The starting design is a 117-residue nanobody (VHH) modelled against a surface formed mostly by loops of pseudoazurin, a small copper-containing electron carrier, from Roseitalea. The structures and all effects on binding described here are computed predictions, plausible but never measured.

Target sequence: MVFEPDFLRIEPGDTVKFIATDPAHNAESILEMIPEGAETFKGKINEEIEVTFDVEGLYGIKCLPHYAMGMVMTVAVGDVTEVPQNYLEGRIPPRARERFETQLSNL

Starting design: QVQLQESGGGLVEAGGSLRLSCLGSGLFNSLLVTGWFRQAPGKEREFVASISKSGSRTNYADSVKGRFTISRDNAKNTVYLQMSSLKPEDTAVYYCAGYDEDADEVWGQGTQVTVSS

Predicted complex (target, then binder):
């Protein structure tokens, strides 16, 4: 179970649409994995949402019901080339951490 | 409000079978996703299986795929986990969890499954 795509690079001001193609999923920001000053978001289950990303940096995104099985996504906004120190230090399920590490190799 | 109560845990020999039940009360039909998680001593809680409200979508952890089946009976407000070909590594407290439309979660108190070799 994954986001498609599970890594996306965009420019500040771009909008991403999270489409609910399968039931039982949402998209929400991981509070410890967003740039300082960025707004959080939490989509409802089965809801299609649009999120405009104005603040440069890395955003970790999860599907809450399936976070522990590794349903996560990374959005890189702007010219981000490095992972912030401590980005992966929060409580992250092991499968999700593996997925994030793979996603971050795309920087 | 929704309350979840697990049952069906116990002691079983390796290779055996066991069926867990998660009975919902209150606004059980407000849950759009229900699933099972487990936690072995000294380990992090891990995902086991999930099912959508309609039953149209199920998901399984790789470690249980082919051995466990999640199902639901909406008339009884119950979600089941049928466990087969049990291994000592399946020993854990099994928790039922539910997620409503707003992706707020509710958890049961857990049921112990012990698989002897």
């Amino acid at each position: 179970m994954v986001f498609e795509p599970d890594f996306l690079r965009i420019e500040p001001g771009d909008t991403v649409k999270f489409i609910a193609t399968d039931p039982a999923h949402n998209a929400e920001s991981i509070l410890e994995m967003i740039p300082e000053g960025a707004e959080t978001f939490k989509g409802k289950i089965n809801e299609e949402i649009e999120v405009t990303f104005d603040v440069e940096g890395l955003y970790g995104i999860k599907c809450l019901p399936h976070y522990a099985m590794g349903m996560v996504m990374t959005v890189a906004v702007g010219d981000v080339t490095e992972v912030p120190q401590n980005y992966l230090e929060g409580r992250i399920p092991p499968r999700a951490r593996e997925r994030f590490e793979t996603q971050l190799s795309n920087l | 409000q929704v309350q979840l109560q697990e049952s069906g845990g116990g002691l079983v020999e390796a290779g055996g079978s066991l069926r867990l039940s998660c009975l919902g009360s209150g606004l059980f039909n407000s849950l759009l996703v229900t699933g099972w998680f487990r936690q072995a001593p000294g380990k992090e809680r891990e995902f086991v299986a999930s099912i959508s409200k309609s039953g149209s979508r199920t998901n399984y952890a790789d470690s249980v795929k082919g051995r466990f089946t999640i199902s639901r009976d909406n008339a009884k407000n119950t979600v089941y986990l049928q466990m087969s070909s049990l291994k000592p590594e399946d020993t854990a407290v099994y928790y039922c969890a539910g997620y409503d439309e707003d992706a707020d979660e509710v958890w049961g108190q857990g049921t112990q499954v012990t698989v002897s070799s």

Residues are numbered sequentially along each chain, not by an antibody scheme. In the binder's CDR1, Leu32 and Val33 lie against target Ile45, and Val33 also reaches Ala24 and Pro65. Framework Phe37 and Phe47 together cover target His66, Ala68 and Met69. In CDR2, Ser50 hydrogen-bonds to target His66, while Arg57 pairs with target Asp22 and rests on Pro23. CDR3 sets Tyr99 against target Leu64 and Pro65, and runs Glu101, Ala103 and Asp104 along the target loop from Lys42 to Ile45. Each candidate is made from the running best, initially this design, and compared with it.

## Candidate 1: V33L and S52R

V33L in CDR1 with S52R in CDR2 is computed to be unfavorable. Binder Val33 sits among target Ala24, Ile45 and Pro65, and Ser52 only grazes target Pro23 and Ala24. Both replacements are larger and may crowd the interface, but the candidate has no reliable placement in which to check this.

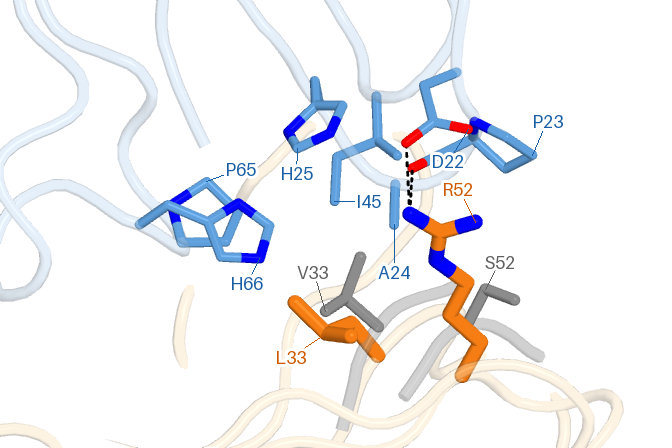
V33L and S52R near target Pro23, Ala24, Ile45 and Pro65, with old side chains in gray, new ones in orange and target residues in blue. The close-ups each come from a single predicted structure, whose polar contacts are dashed; a bond that most other predictions lack is treated as absent in the text.

## Candidate 2: Y99G

The CDR3 mutation Y99G is computed to be strongly unfavorable. The tyrosine covers target Leu64 and Pro65, and without it the binding mode becomes uncertain. Glycine probably leaves this nonpolar patch bare and may also loosen the loop.

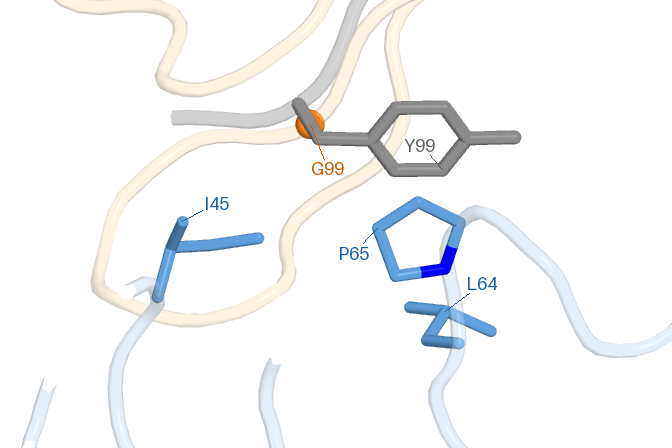
Y99G, laid onto the earlier design's pose, with target Ile45, Leu64 and Pro65.

## Candidate 3: A103F and D104Q

Together, A103F and D104Q in CDR3 are predicted to be highly unfavorable. Binder Ala103 touches target Ile45 and makes a backbone hydrogen bond to Lys42, whose charge is met by binder Asp104. The candidate cannot be placed with confidence. Added bulk, the lost negative charge or both could be responsible.

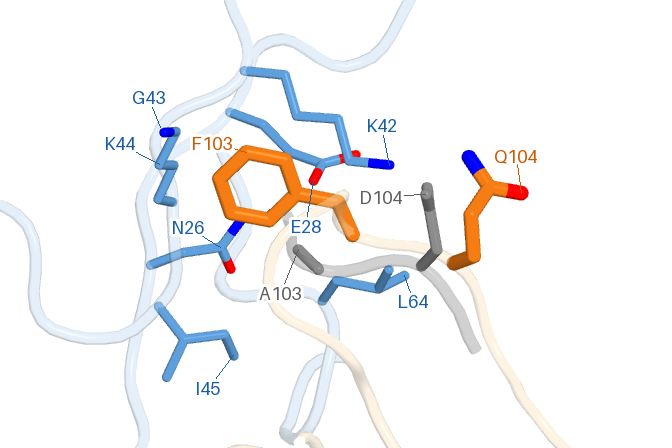
A103F and D104Q, superposed on the earlier pose, with target Lys42, Lys44 and Ile45.

## Candidate 4: L32F

L32F in CDR1 is computed to be about neutral and is not kept. Phenylalanine lies against target Ile45 as leucine does, suggesting that the site accepts a larger nonpolar group without gaining from it.

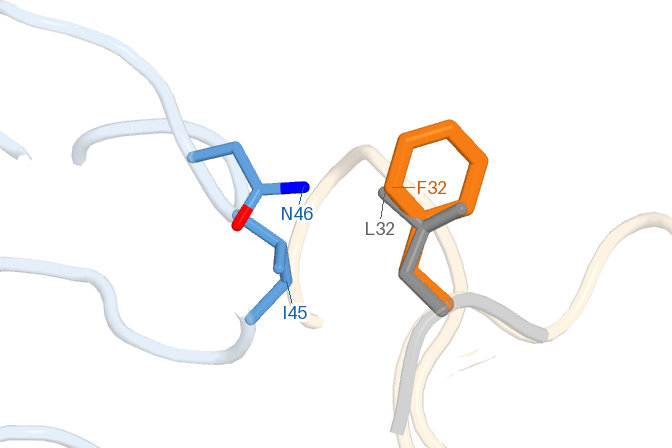
L32F beside target Ile45 and Asn46.

## Candidate 5: E105G

For E105G in CDR3, the computed effect is unfavorable. Binder Glu105 only brushes target Leu64, so its contacts do not explain the decline or the uncertain placement that follows. Glycine may make the loop too flexible.

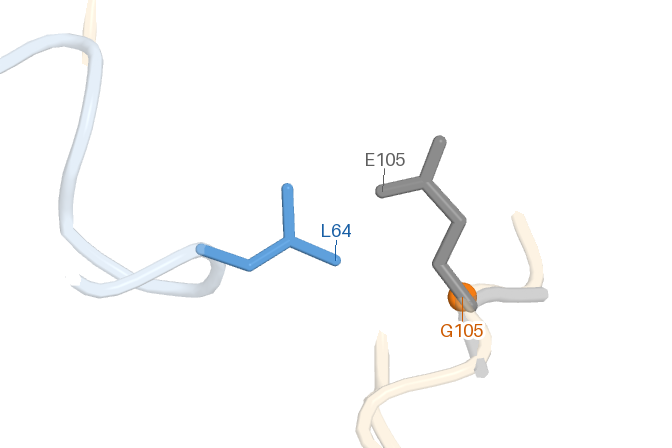
E105G beside target Leu64.

## Candidate 6: A103W and D104W

The CDR3 pair A103W and D104W is computed to be very unfavorable. No dependable complex emerges. As in candidate 3, a large ring replaces the alanine next to target Ile45, and the acid that pairs with target Lys42 is removed. Both results suggest that this segment suits compact residues and a negative charge, without separating the two.

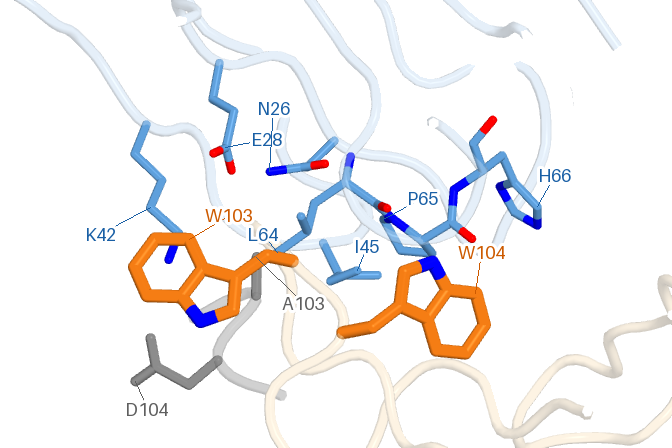
A103W and D104W, overlaid on the earlier pose, with target Lys42, Ile45 and Leu64.

## Candidate 7: N59E and E105K

Combining N59E in CDR2 with E105K in CDR3 is predicted to be strongly unfavorable. Binder Asn59 skims target Met1, His66 and Met69, and binder Glu105 hardly meets target Leu64. These faint contacts do not account for so large an effect, and the new residues cannot be located reliably. The starting design remains the running best.

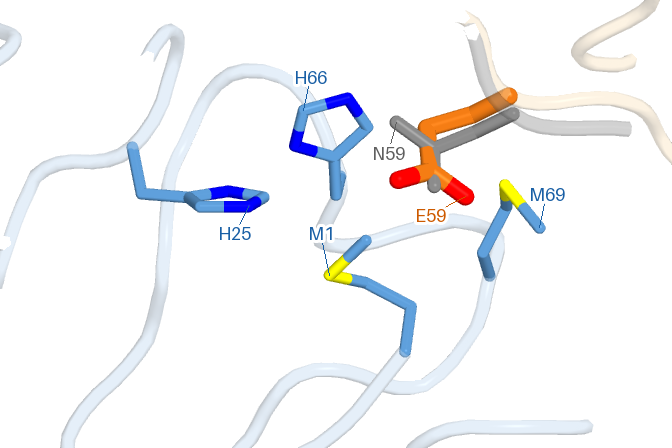
N59E near target Met1, His25, His66 and Met69.

## Candidate 8: N59Y

N59Y in CDR2 is computed to be favorable and enters the running best. Where asparagine scarcely reaches the target, tyrosine lies against Met1, His25 and His66 and hydrogen-bonds to His25 and the Pro23 backbone. Binder Arg57 also gains packing against target Asp22. Tyrosine seems to suit this partly polar site because its ring fills the space while its hydroxyl finds partners.

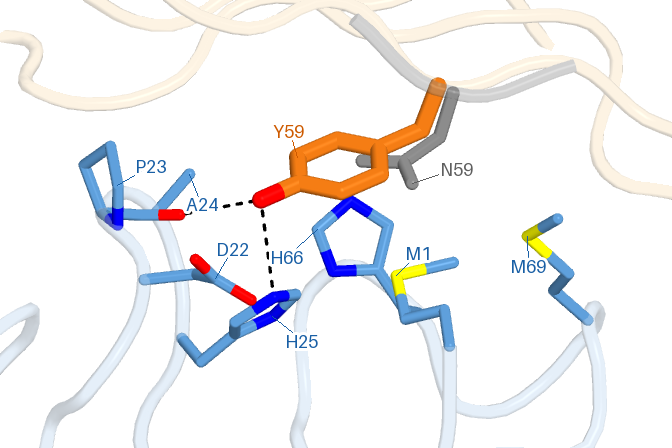
N59Y among target Met1, Pro23, His25 and His66.

## Candidate 9: V33I and Y59G

With V33I in CDR1 and Y59G in CDR2, the prediction is sharply unfavorable. Glycine removes the ring and hydroxyl that engage target His25 and its neighbors, and the binder's position becomes doubtful. That loss is a likely cause, although isoleucine could also crowd target Ala24, Ile45 and Pro65.

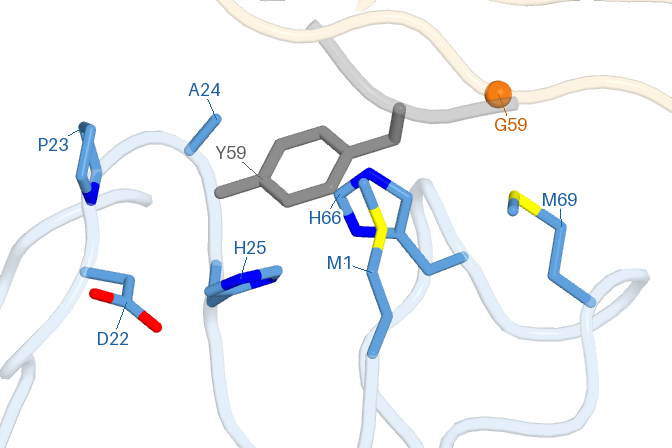
Y59G with target Met1, Pro23, His25 and His66.

## Candidate 10: Y59F and Y99D

Y59F in CDR2 plus Y99D in CDR3 is computed to be highly unfavorable. Phenylalanine lacks the hydroxyl for bonding to target Pro23 and His25, while aspartate brings a charge to the position facing nonpolar Leu64 and Pro65. No trustworthy pose results. Since losing binder Tyr99 is already very costly in candidate 2, this pair does not establish the value of the hydroxyl.

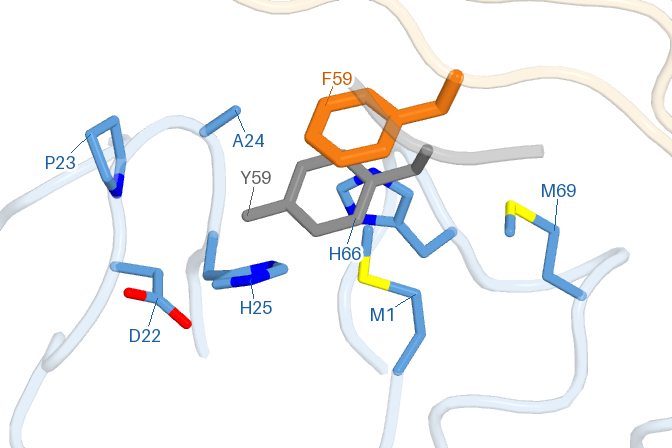
Y59F near target Pro23, His25 and His66.

## Candidate 11: R57T

The computed effect of R57T in CDR2 is roughly neutral, and the running best is unchanged. Threonine keeps the contact with target Pro23 but gives up the packing and salt bridge with Asp22. That ion pair therefore appears dispensable.

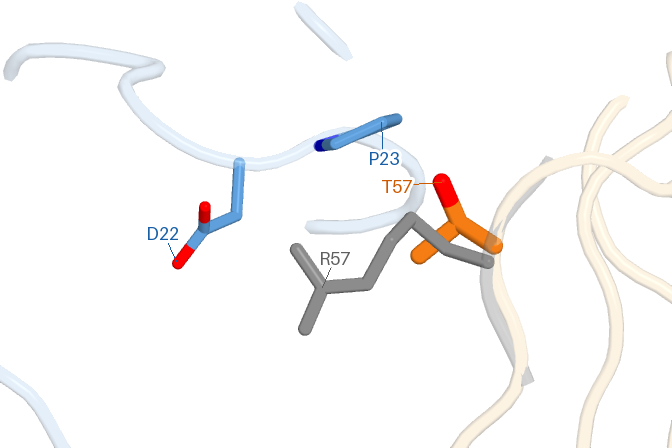
R57T beside target Asp22 and Pro23.

## Candidate 12: S52D and E101R

S52D in CDR2 and E101R in CDR3 are jointly computed to be favorable, and both are carried forward. Binder Asp52 settles against target Pro23, which serine only grazes. Binder Arg101 retains the packing on target Lys44 and the backbone-to-backbone hydrogen bond with Ile45, and adds a salt bridge to Glu47.

These gains may outweigh the arginine's closeness to the like-charged Lys44, as well as the packing lost between binder Val33 and target Pro65 and between binder Arg57 and target Asp22. Neither mutation is tested alone.

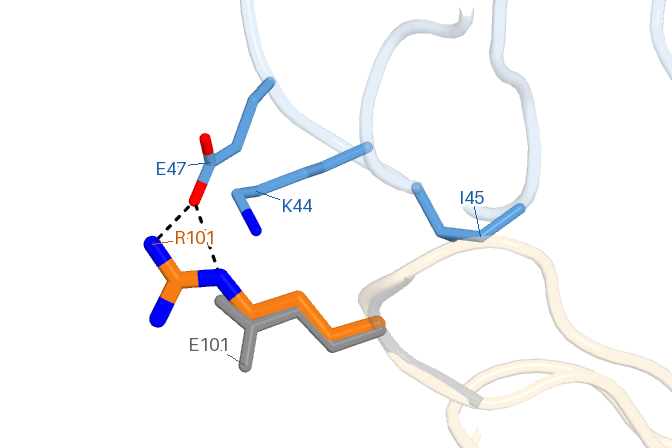
E101R with target Lys44, Ile45 and Glu47.

## Candidate 13: N29D

N29D in CDR1 makes essentially no computed difference and is not retained. Neither residue holds a lasting contact with the target, consistent with a position outside the interface.

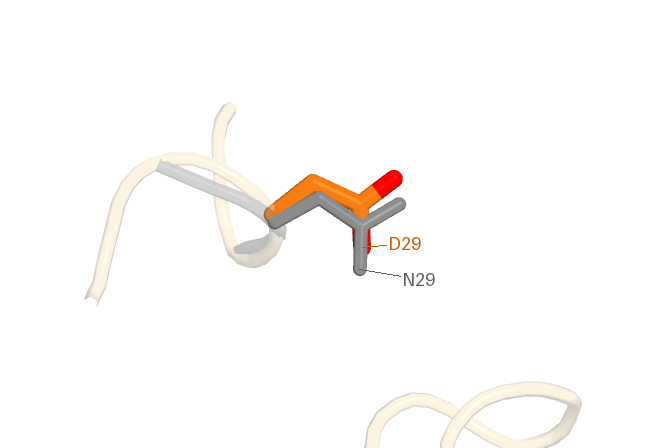
N29D, with no target residue close enough to be drawn.

## Candidate 14: Y59N and R101E

The reversions Y59N and R101E are computed to be strongly unfavorable. Binder Asn59 rests only on target Met1, losing the tyrosine's hydrogen bonds and histidine contacts. Binder Glu101 keeps its contacts with target Lys44 and Ile45 but cannot pair with Glu47, and binder Asp52 loses its packing on target Pro23. The decline plausibly reflects the combined loss of the contacts gained earlier.

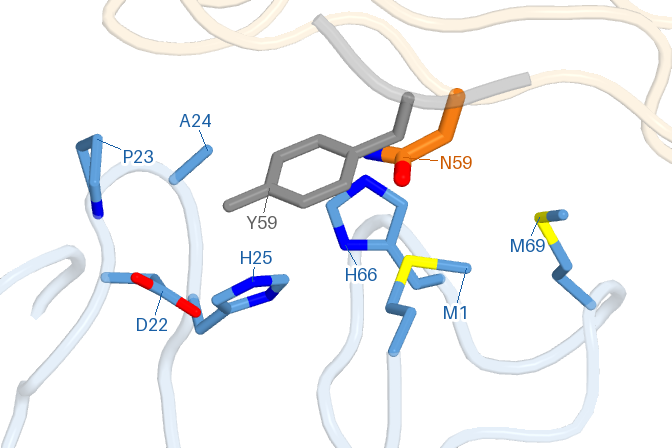
Y59N near target Met1, Pro23, His25 and His66.

## Candidate 15: T34V and R57T

For T34V in CDR1 with R57T in CDR2, the prediction is favorable, and the candidate becomes the running best. The contacts do not explain the gain. Binder position 34 has no persistent target contact in either form, Thr57 rests on target Pro23 as the arginine does, and binder Asp52 loses its packing there. R57T alone is neutral in an earlier background, so valine may help by steadying the nanobody itself, but the mutations could also act together.

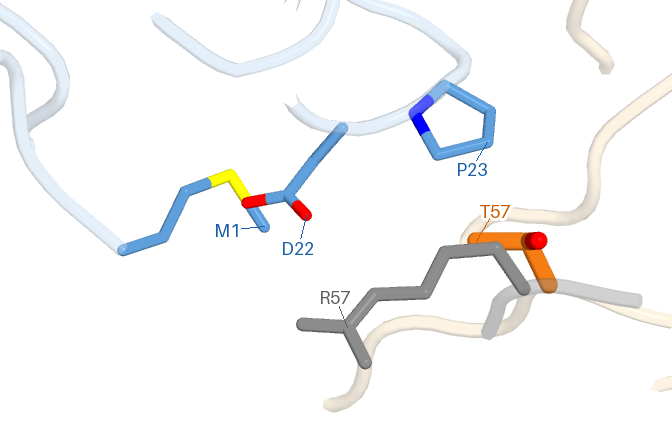
R57T with target Met1, Asp22 and Pro23.

## Candidate 16: V33Y and R101Y

V33Y in CDR1 and R101Y in CDR3 are together computed to be very unfavorable. The binder has no well-defined placement. Tyrosine may be too large for the valine's site against target Ala24 and Ile45, and at binder position 101 it cannot supply the salt bridge to target Glu47.

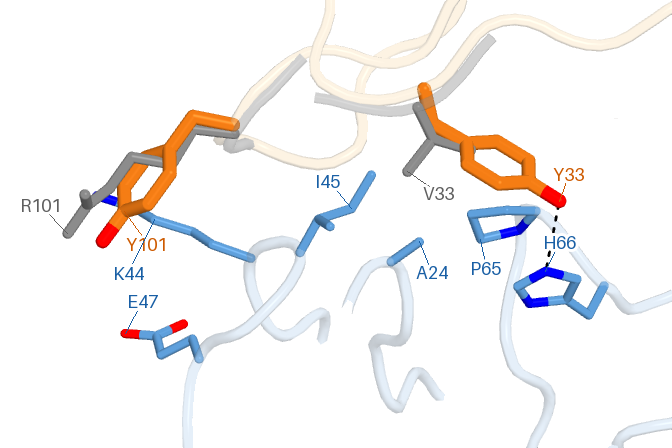
V33Y and R101Y near target Ala24, Lys44, Ile45 and Glu47.

## Candidate 17: Y59N and D104R

Pairing Y59N in CDR2 with D104R in CDR3 is predicted to be strongly unfavorable. Binder Asn59 touches target Met69 in place of the tyrosine's network. Binder Arg104 loses the salt bridge to target Lys42, which may repel it, and finds no stable partner. A new salt bridge from framework Glu44 to target Arg91 and renewed packing of binder Asp52 on target Pro23 evidently do not compensate.

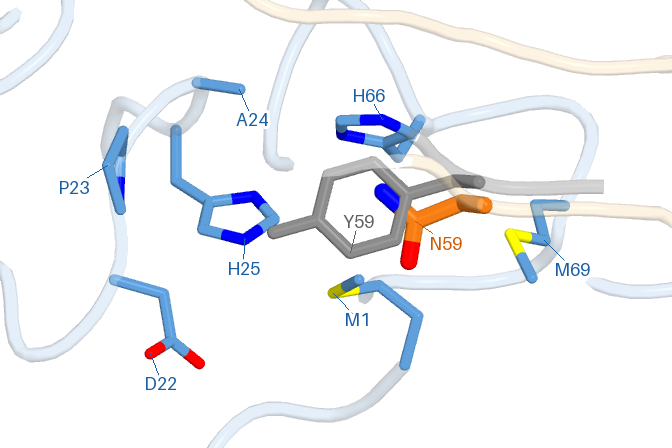
Y59N with target Met1, His25, His66 and Met69.

## The final design

Candidate 15 is the best overall, carrying T34V, S52D, R57T, N59Y and E101R. It is computed to be far more favorable than the starting design, and its interface is predicted with confidence.

Final design: QVQLQESGGGLVEAGGSLRLSCLGSGLFNSLLVVGWFRQAPGKEREFVASIDKSGSTTYYADSVKGRFTISRDNAKNTVYLQMSSLKPEDTAVYYCAGYDRDADEVWGQGTQVTVSS

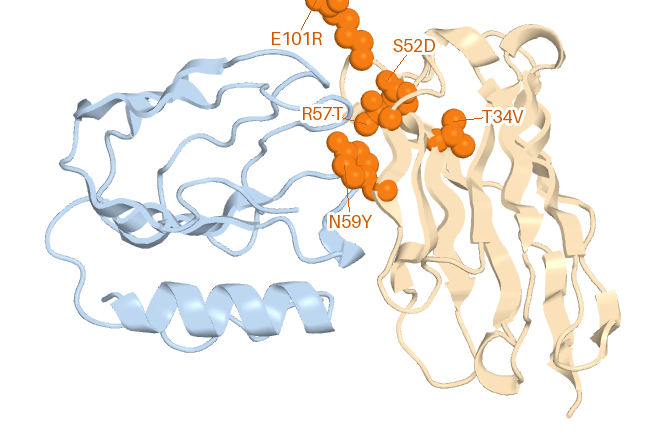
The whole final complex, with the target in pale blue, the binder in pale orange and side chains that differ from the start as orange spheres.

## What the predictions favor

The predictions favor aromatic coverage of the target around His25 and from Leu64 to Met69. Binder Tyr59 combines packing with hydrogen bonds to target Pro23 and His25, and binder Tyr99 covers target Ile45, Leu64 and Pro65. Binder Phe47 and Ser50 engage target His66 in both the starting and final designs, though neither is varied.

Along the target loop from Lys42 to Glu47, the favored design matches charges residue by residue: binder Asp104 with target Lys42, Asp102 with target Lys44 and Arg101 with target Glu47. Target Ile45 is met by the small nonpolar side chains of binder Val33 and Ala103, and by position 32, where leucine and phenylalanine serve about equally. Binder positions 29 and 57 tolerate the changes tried.

The predictions disfavor removing the ring at binder position 59 or 99, enlarging 33 or 103, and replacing the acid at 104 or 105. Of these cautions, only those for 99 and 105 rest on single unfavorable mutations, and that for 59 on the isolated gain from tyrosine; the rest are inferred from pairs.